Scientist: The target is a WYL domain-containing protein from Bacillaceae: MNSTFKCCLEQQTPVEIIYLAANGHITQRTILIKGINGHTVRARCLLRNQERTFKLNHILAARMVKGRRTESA

The starting antibody Fv, with heavy (HC) and light (LC) chains each numbered sequentially, is: VH: EVQLVESGGGLVQPGGSLRLSCAASGFTFSSYPMSWVRQAPGKGLEWVSVILDSGNTYYADSVKGRFTISRHNSKNTLYLQMNSLRAEDTAVYYCARGYSRDSVWGQGTTVTVSS VL: DIVMTQSPSFLSASVGDRVTITCRASQGISFVLAWYQQKPGKAPKLLIYAADNLESGVPSRFSGSGSGTEFTLTISSLQPEDFATYYCQQFYSSGRSTFGQGTKLEIK

Modelled complex:
């Protein structure tokens, strides 16, 4: 997963994540990663066009968006 | 090295109580959801409960109202308080870190509920 | 709860065989599925997460595929140490999870 996020950050490729919110709800989000540290991922949520911080250990699953091509950022 | 060690299993009569502990080491315990999963003799895995790093808890319907999951973050310890035990609660109980990715499981502790 | 149904429940195979195990969800779970291996007397071991991602340290002969309601675990060339029981697990439900009933893989 961490290598997927690094690749998506470098290539500016959207990532589909399954996220466990603090209230226990599981949400699916498409994000554009802007930064990664040891605990969190800073990203733009494409649906709402807002920057948010996601806890790495609350990302249950992640994959690149199907059918999309990567462009240089 | 990430390690989880369960303890507190034993033989108990129906209607009795038992408290399981899971000692965690090798990671930042307070940052992870923690789960209990059980396995009855000769049967498959059954998810029991989770406690989030936020403190929110969730339970399988089969144990709701009888079992309480809790954590003590400064002691790196997960607990399962089991009350009103029934024969069908007989199982090996595993503690596990996280939901899926990078999951780590303990060795299990055995609970036997029998007259 | 989301019911996870594995098939087959029991499989007999020889070293070197290609083996496929299927897991079906009672409703869509996107790609929120994991595969575990369990040997007698031992805790389960994670093999695959997010349907098709190989966990660190797991041999490359293991692979996963699928999304939505149907998922597959494949062992490309069975080794003696692969005889075990395999479980799928979903985490798509809010706060709740369920396992498949298991597939016991035995030596022929």
């Amino acid at each position: 997963m961490n290598s997927t996020f690094k690749c998506c950050l470098e290539q500016q490729t959207p990532v589909e994540i399954i996220y466990l919110a603090a209230n226990g709800h599981i949400t699916q989000r498409t994000i554009l990663i802007k930064g990664i540290n040891g605990h969190t991922v800073r990203a733009r949520c494409l649906l709402r066009n807002q920057e948010r911080t996601f806890k790495l250990n609350h990302i249950l699953a992640a994959r690149m968006v199907k059918g999309r091509r990567t462009e240089s950022a | 090295e990430v390690q989880l060690v369960e303890s507190g299993g034993g033989l108990v009569q129906p209607g009795g109580s038992l408290r399981l502990s899971c000692a965690a080491s090798g990671f930042t315990f307070s940052s992870y959801p923690m789960s209990w999963v059980r396995q009855a003799p000769g049967k498959g895995l059954e998810w029991v409960s989770v406690i989030l790093d936020s403190g929110n808890t969730y339970y399988a319907d089969s144990v709701k109202g009888r079992f309480t999951i809790s954590r003590h973050n400064s002691k790196n310890t997960l607990y399962l308080q089991m009350n009103s035990l029934r024969a069908e609660d007989t199982a090996v109980y595993y503690c596990a870190r996280g939901y899926s990715r990078d999951s780590v499981w303990g060795q299990g502790t055995t609970v036997t509920v029998s007259s | 709860d989301i019911v996870m149904t594995q098939s087959p429940s029991f499989l007999s195979a020889s070293v070197g065989d290609r083996v496929t195990i299927t897991c079906r969800a009672s409703q869509g779970i996107s790609f929120v599925l994991a595969w575990y291996q369990q040997k007698p007397g031992k805790a389960p071991k994670l093999l695959i997460y997010a349907a098709d991602n190989l966990e660190s340290g797991v041999p490359s002969r293991f692979s996963g595929s699928g999304s939505g309601t149907e998922f597959t675990l494949t062992i490309s060339s069975l080794q003696p140490e692969d005889f075990a029981t395999y479980y799928c697990q979903q985490f798509y439900s809010s706060g709740r999870s369920t396992f498949g009933q298991g597939t016991k893989l035995e030596i022929k």

Colleague: All structures and binding changes here are computed predictions, not measurements.

Scientist: In the first trial, is the HC Y99K, LC Y92I variant going to bind the target worse?

Colleague: Yes, it is predicted to bind worse. HC Tyr99 originally rests against target Leu20 and Leu60, while LC Tyr92 grazes target Ile26. The variant cannot be placed reliably. A charged lysine probably suits those leucines poorly, but either mutation could be responsible.

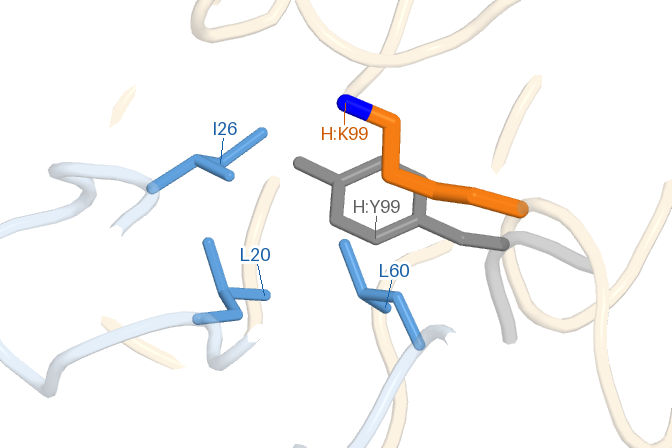
HC Y99K is shown with target Leu20, Ile26 and Leu60, with the old side chain gray, the new orange and the target's residues blue. Throughout, dashed lines are the polar contacts of just the one model drawn; only those that persist from model to model count as bonds in the text.

Scientist: Would one expect HC N56Y to bind less well than the starting design?

Colleague: No, better binding is predicted, so it is kept. Asparagine hydrogen-bonds to the backbone of target Ala22, whereas tyrosine lies against neighbouring Asn23. Covering this loop with a ring seems to outweigh the packing lost between HC Tyr32 and target Asn57, and between LC Phe31 and target Glu16.

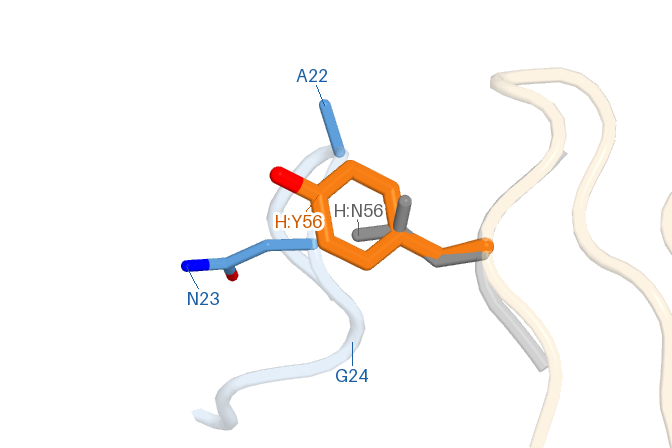
HC N56Y is shown with target Ala22, Asn23 and Gly24.

Scientist: Does LC F31G undermine what the best design so far does well?

Colleague: No, it is predicted to build on it, and carries forward. Phenylalanine leans on target Ala61 and Arg63; glycine only brushes Ala61. HC Asp53 and Arg101 stop packing against target His58 and Met1, respectively, but LC Ser30 now meets target Ile18 and LC Asn53 hydrogen-bonds to the Met1 backbone. Removing the ring may let the light chain settle more comfortably.

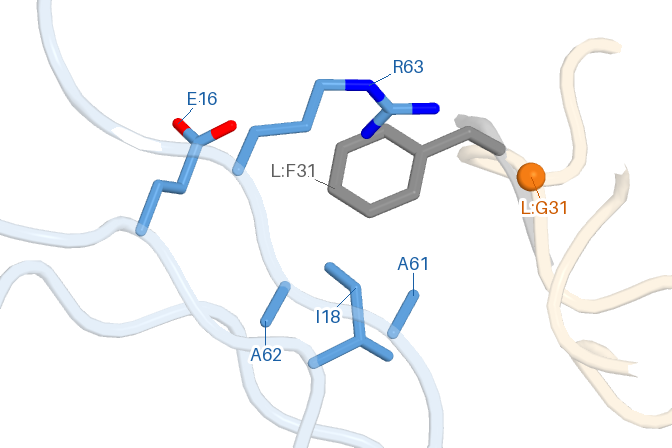
LC F31G is shown with target Ile18, Ala61 and Arg63.

Scientist: Would HC Y32H with HC D53Y disrupt binding?

Colleague: Yes, predicted binding is severely disrupted. HC Tyr32 only skims target Asn57, but HC Asp53 forms a salt bridge with target Lys55 and a hydrogen bond with His58. No dependable pose emerges. Losing the charge pair is the likelier cause, though neither mutation is tested alone.

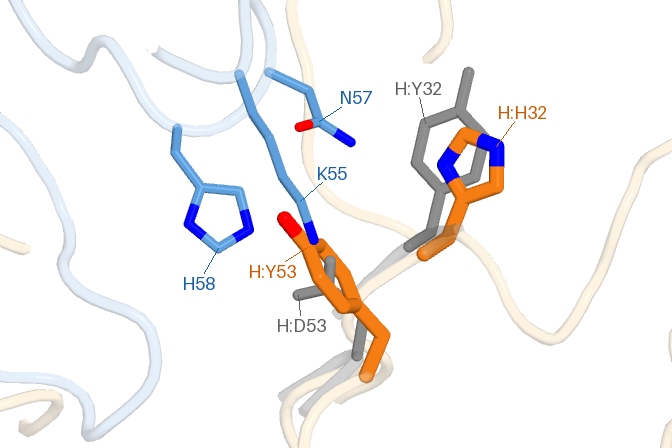
HC D53Y and Y32H are overlaid on the earlier design's pose, with target Lys55, Asn57 and His58.

Scientist: Is the HC Y56I, HC Y58E variant going to bind worse?

Colleague: Yes, worse in the prediction. Isoleucine still touches target Asn23, but glutamate loses HC Tyr58's hydrogen bond to that residue's backbone and its packing on target Gly24. HC Leu52 gains packing on target Leu20, while HC Ser54 loses it on Ala22. The target loop appears less well covered.

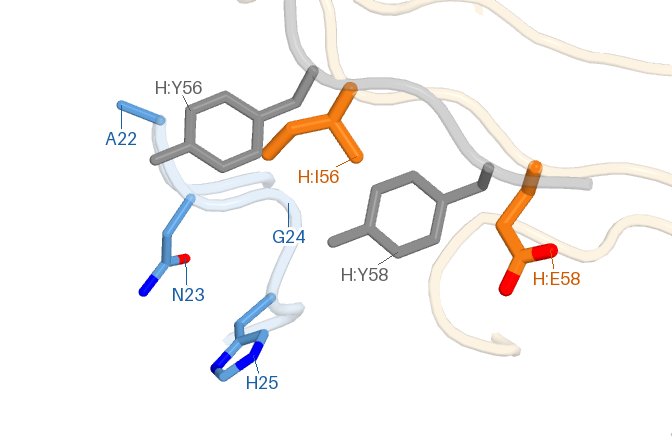
HC Y56I and Y58E are shown with target Ala22 through His25.

Scientist: Is the LC G95L variant expected to bind less well?

Colleague: Yes, far weaker binding is predicted. The glycine sits just within reach of target Gly24, and the leucine variant has no trustworthy placement. Leucine may need too much room, or resist a backbone shape that glycine allows.

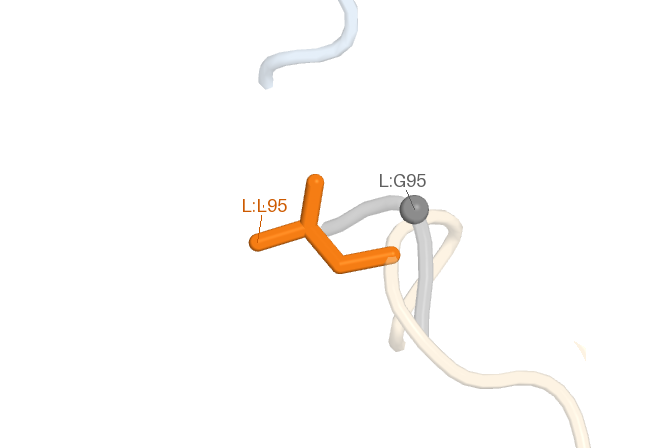
LC G95L is shown, with no target residue near enough to draw.

Scientist: Do HC Y56R and HC R101I undermine the best design so far?

Colleague: Yes, they are predicted to undermine it badly. Beforehand, HC Tyr56 covers target Asn23, and HC Arg101 in CDR-H3 hydrogen-bonds to the backbone of target Leu56. Isoleucine's side chain cannot donate that bond, but the new pose is uncertain and both mutations may contribute.

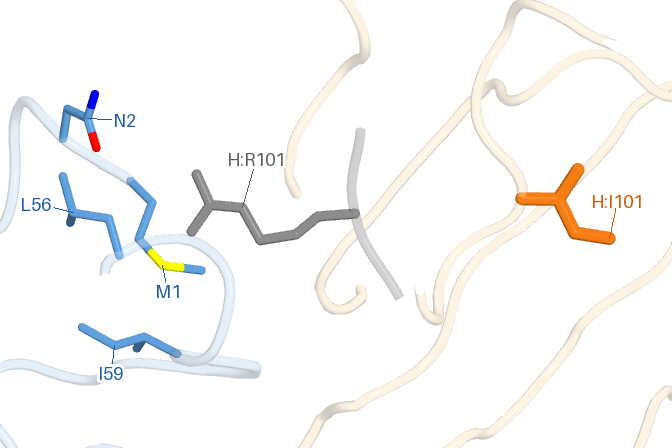
HC R101I is overlaid on the earlier design's pose, with target Met1, Leu56 and Ile59.

Scientist: Would HC P33I disrupt binding?

Colleague: Yes, modelled binding falls sharply. This proline has no stable target contact and the variant has no reliable pose, so contacts do not explain it. Proline's rigidity may hold CDR-H1 in shape.

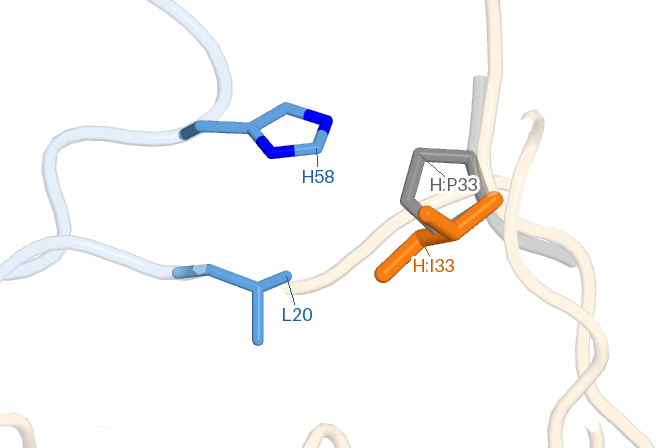
HC P33I is overlaid on the earlier design's pose, with target Leu20 and His58.

Scientist: Is HC Y56R alone going to bind worse?

Colleague: Yes, it is expected to, though less severely than alongside HC R101I. Arginine keeps the contact with target Asn23 and adds a hydrogen bond to its backbone. However, HC Tyr58 loses its hold on target Asn23 and Gly24, and HC Ser54 its packing on Ala22. The new bond apparently comes at its neighbours' expense.

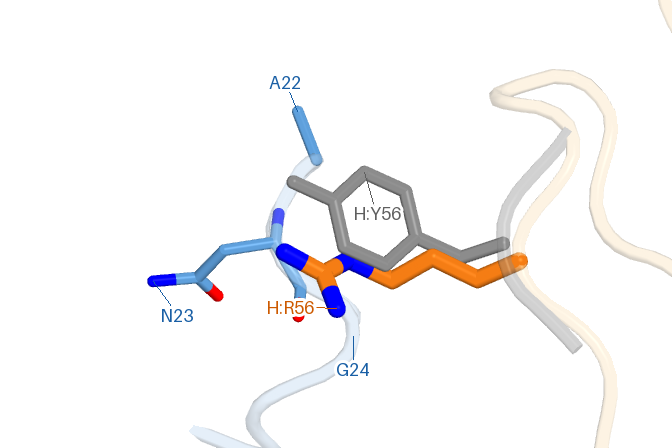
HC Y56R is shown with target Ala22, Asn23 and Gly24.

Scientist: Would one expect HC Y56S with HC Y58V to bind less well?

Colleague: Yes, weaker binding is expected. Serine still meets target Asn23 and hydrogen-bonds to the Ala22 backbone, but valine replaces neither of HC Tyr58's contacts with target Asn23 and Gly24. It lacks a hydroxyl and is probably too short.

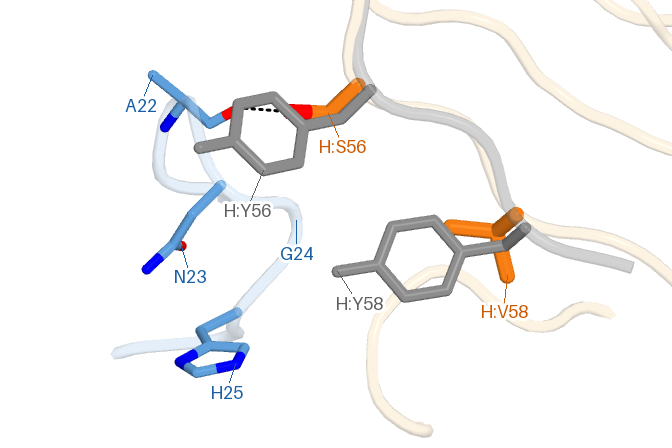
HC Y56S and Y58V are shown with target Ala22 through His25.

Scientist: Does LC G95N undermine the best design so far?

Colleague: Yes, it weakens predicted binding. Glycine's faint touch on target Gly24 disappears, and asparagine finds no lasting partner. Since polar and hydrophobic replacements both lose, this spot in CDR-L3 seems to need glycine's size or flexibility.

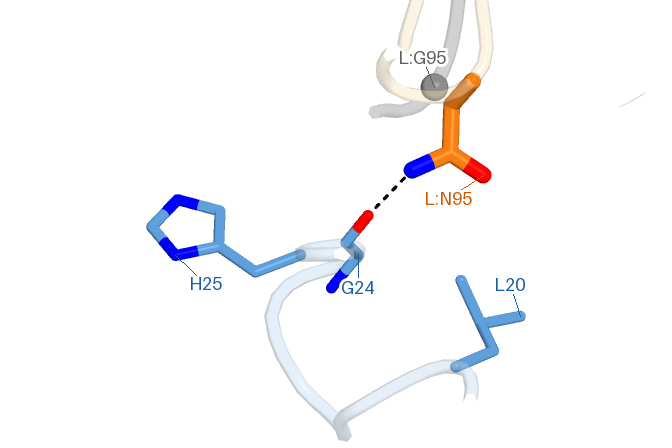
LC G95N is shown with target Leu20, Gly24 and His25.

Scientist: Would the reversion HC Y56N disrupt binding?

Colleague: Yes, computed binding declines. Asparagine trades the ring's packing on target Asn23 for a hydrogen bond to its backbone. HC Asp53 regains packing on target His58, but HC Tyr58 comes off target Gly24. Again, a ring seems worth more here than a hydrogen bond.

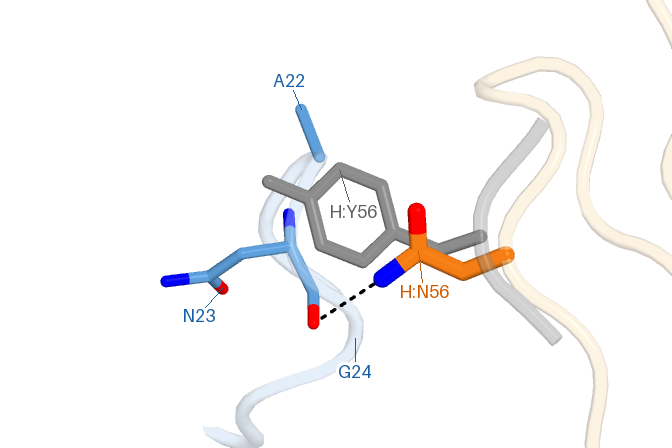
HC Y56N is shown with target Ala22, Asn23 and Gly24.

Scientist: Is the HC L52S variant going to bind worse?

Colleague: Yes, it is predicted to bind far worse. Leucine lightly borders target Leu20 through Gly24, while serine makes no consistent contact. HC Ser54 also loses its packing on target Ala22, and HC Tyr58 its grip on Asn23 and Gly24. Leucine's bulk plausibly supports this whole face of CDR-H2.

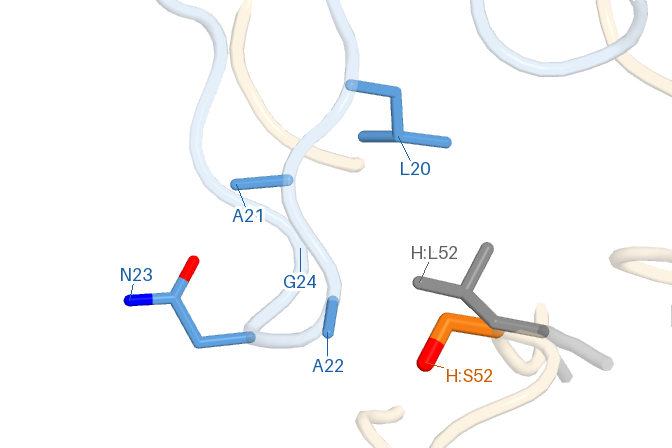
HC L52S is shown with target Leu20 through Gly24.

Scientist: Is HC S100K with LC S94V expected to bind less well?

Colleague: Yes, much weaker binding is predicted. HC Ser100 grazes target Leu60, whereas lysine reaches Asn57. LC Ser94 hydrogen-bonds to the backbone of target Ile26, whereas valine packs against Leu20 and Ile26. The lost bond or the added charge and bulk might be responsible; this trial cannot separate them.

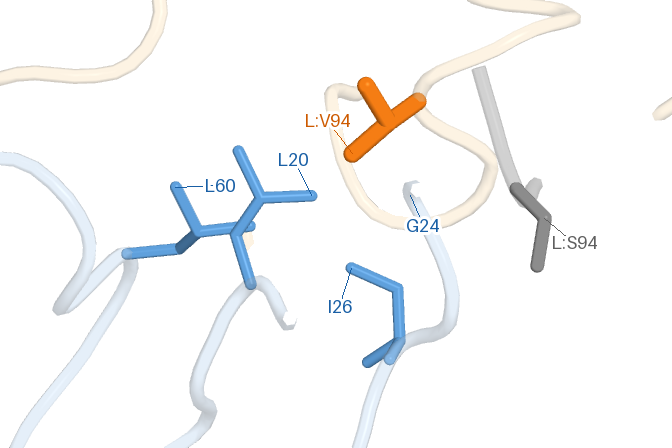
LC S94V is shown with target Leu20, Gly24, Ile26 and Leu60, with the old binder overlaid on the new pose.

Scientist: Do HC Y56F and HC S100A undermine the best design so far?

Colleague: No, they improve predicted binding and are kept. Phenylalanine preserves the packing on target Asn23, suggesting the hydroxyl is dispensable. Alanine nestles against hydrophobic target Leu60, which serine only skims. HC Arg101 also gains packing on target Asn57, and LC Ser94 on target His25. Neither mutation can be credited alone.

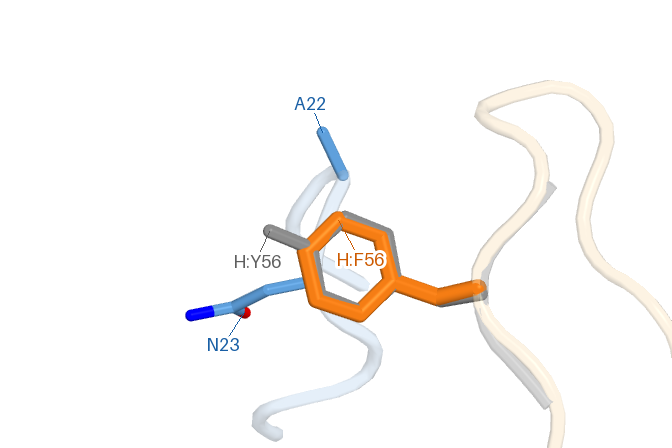
HC Y56F is shown with target Ala22 and Asn23.

Scientist: Which design is best overall?

Colleague: The one carrying HC N56F, HC S100A and LC F31G, with a confidently modelled interface and far better predicted binding than the start: VH: EVQLVESGGGLVQPGGSLRLSCAASGFTFSSYPMSWVRQAPGKGLEWVSVILDSGFTYYADSVKGRFTISRHNSKNTLYLQMNSLRAEDTAVYYCARGYARDSVWGQGTTVTVSS VL: DIVMTQSPSFLSASVGDRVTITCRASQGISGVLAWYQQKPGKAPKLLIYAADNLESGVPSRFSGSGSGTEFTLTISSLQPEDFATYYCQQFYSSGRSTFGQGTKLEIK

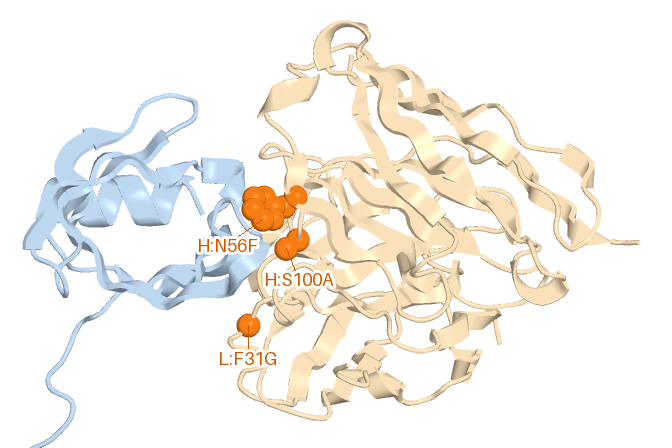
The final complex is shown with the target pale blue, the binder pale orange and side chains differing from the start as orange spheres.

Scientist: What does this target want from a binder?

Colleague: The predictions favor aromatic rings at HC 56 and 58 against target Asn23 and Gly24, supported by HC Leu52. Target Leu20 and Leu60 suit the nonpolar surfaces of HC Tyr99 and a small HC Ala100. The favored polar anchors are HC Asp53 for target Lys55 and His58, and HC Arg101 and LC Ser94 for the target backbone. Evidence for those anchors, and for HC 58, 99 and 100, comes from paired mutations.

The predictions also favor glycine at LC 31 and 95 and proline at HC 33. They argue against trading the rings for polar or charged side chains, adding lysine near the target's leucines, and assuming that a residue with little target contact is free to change.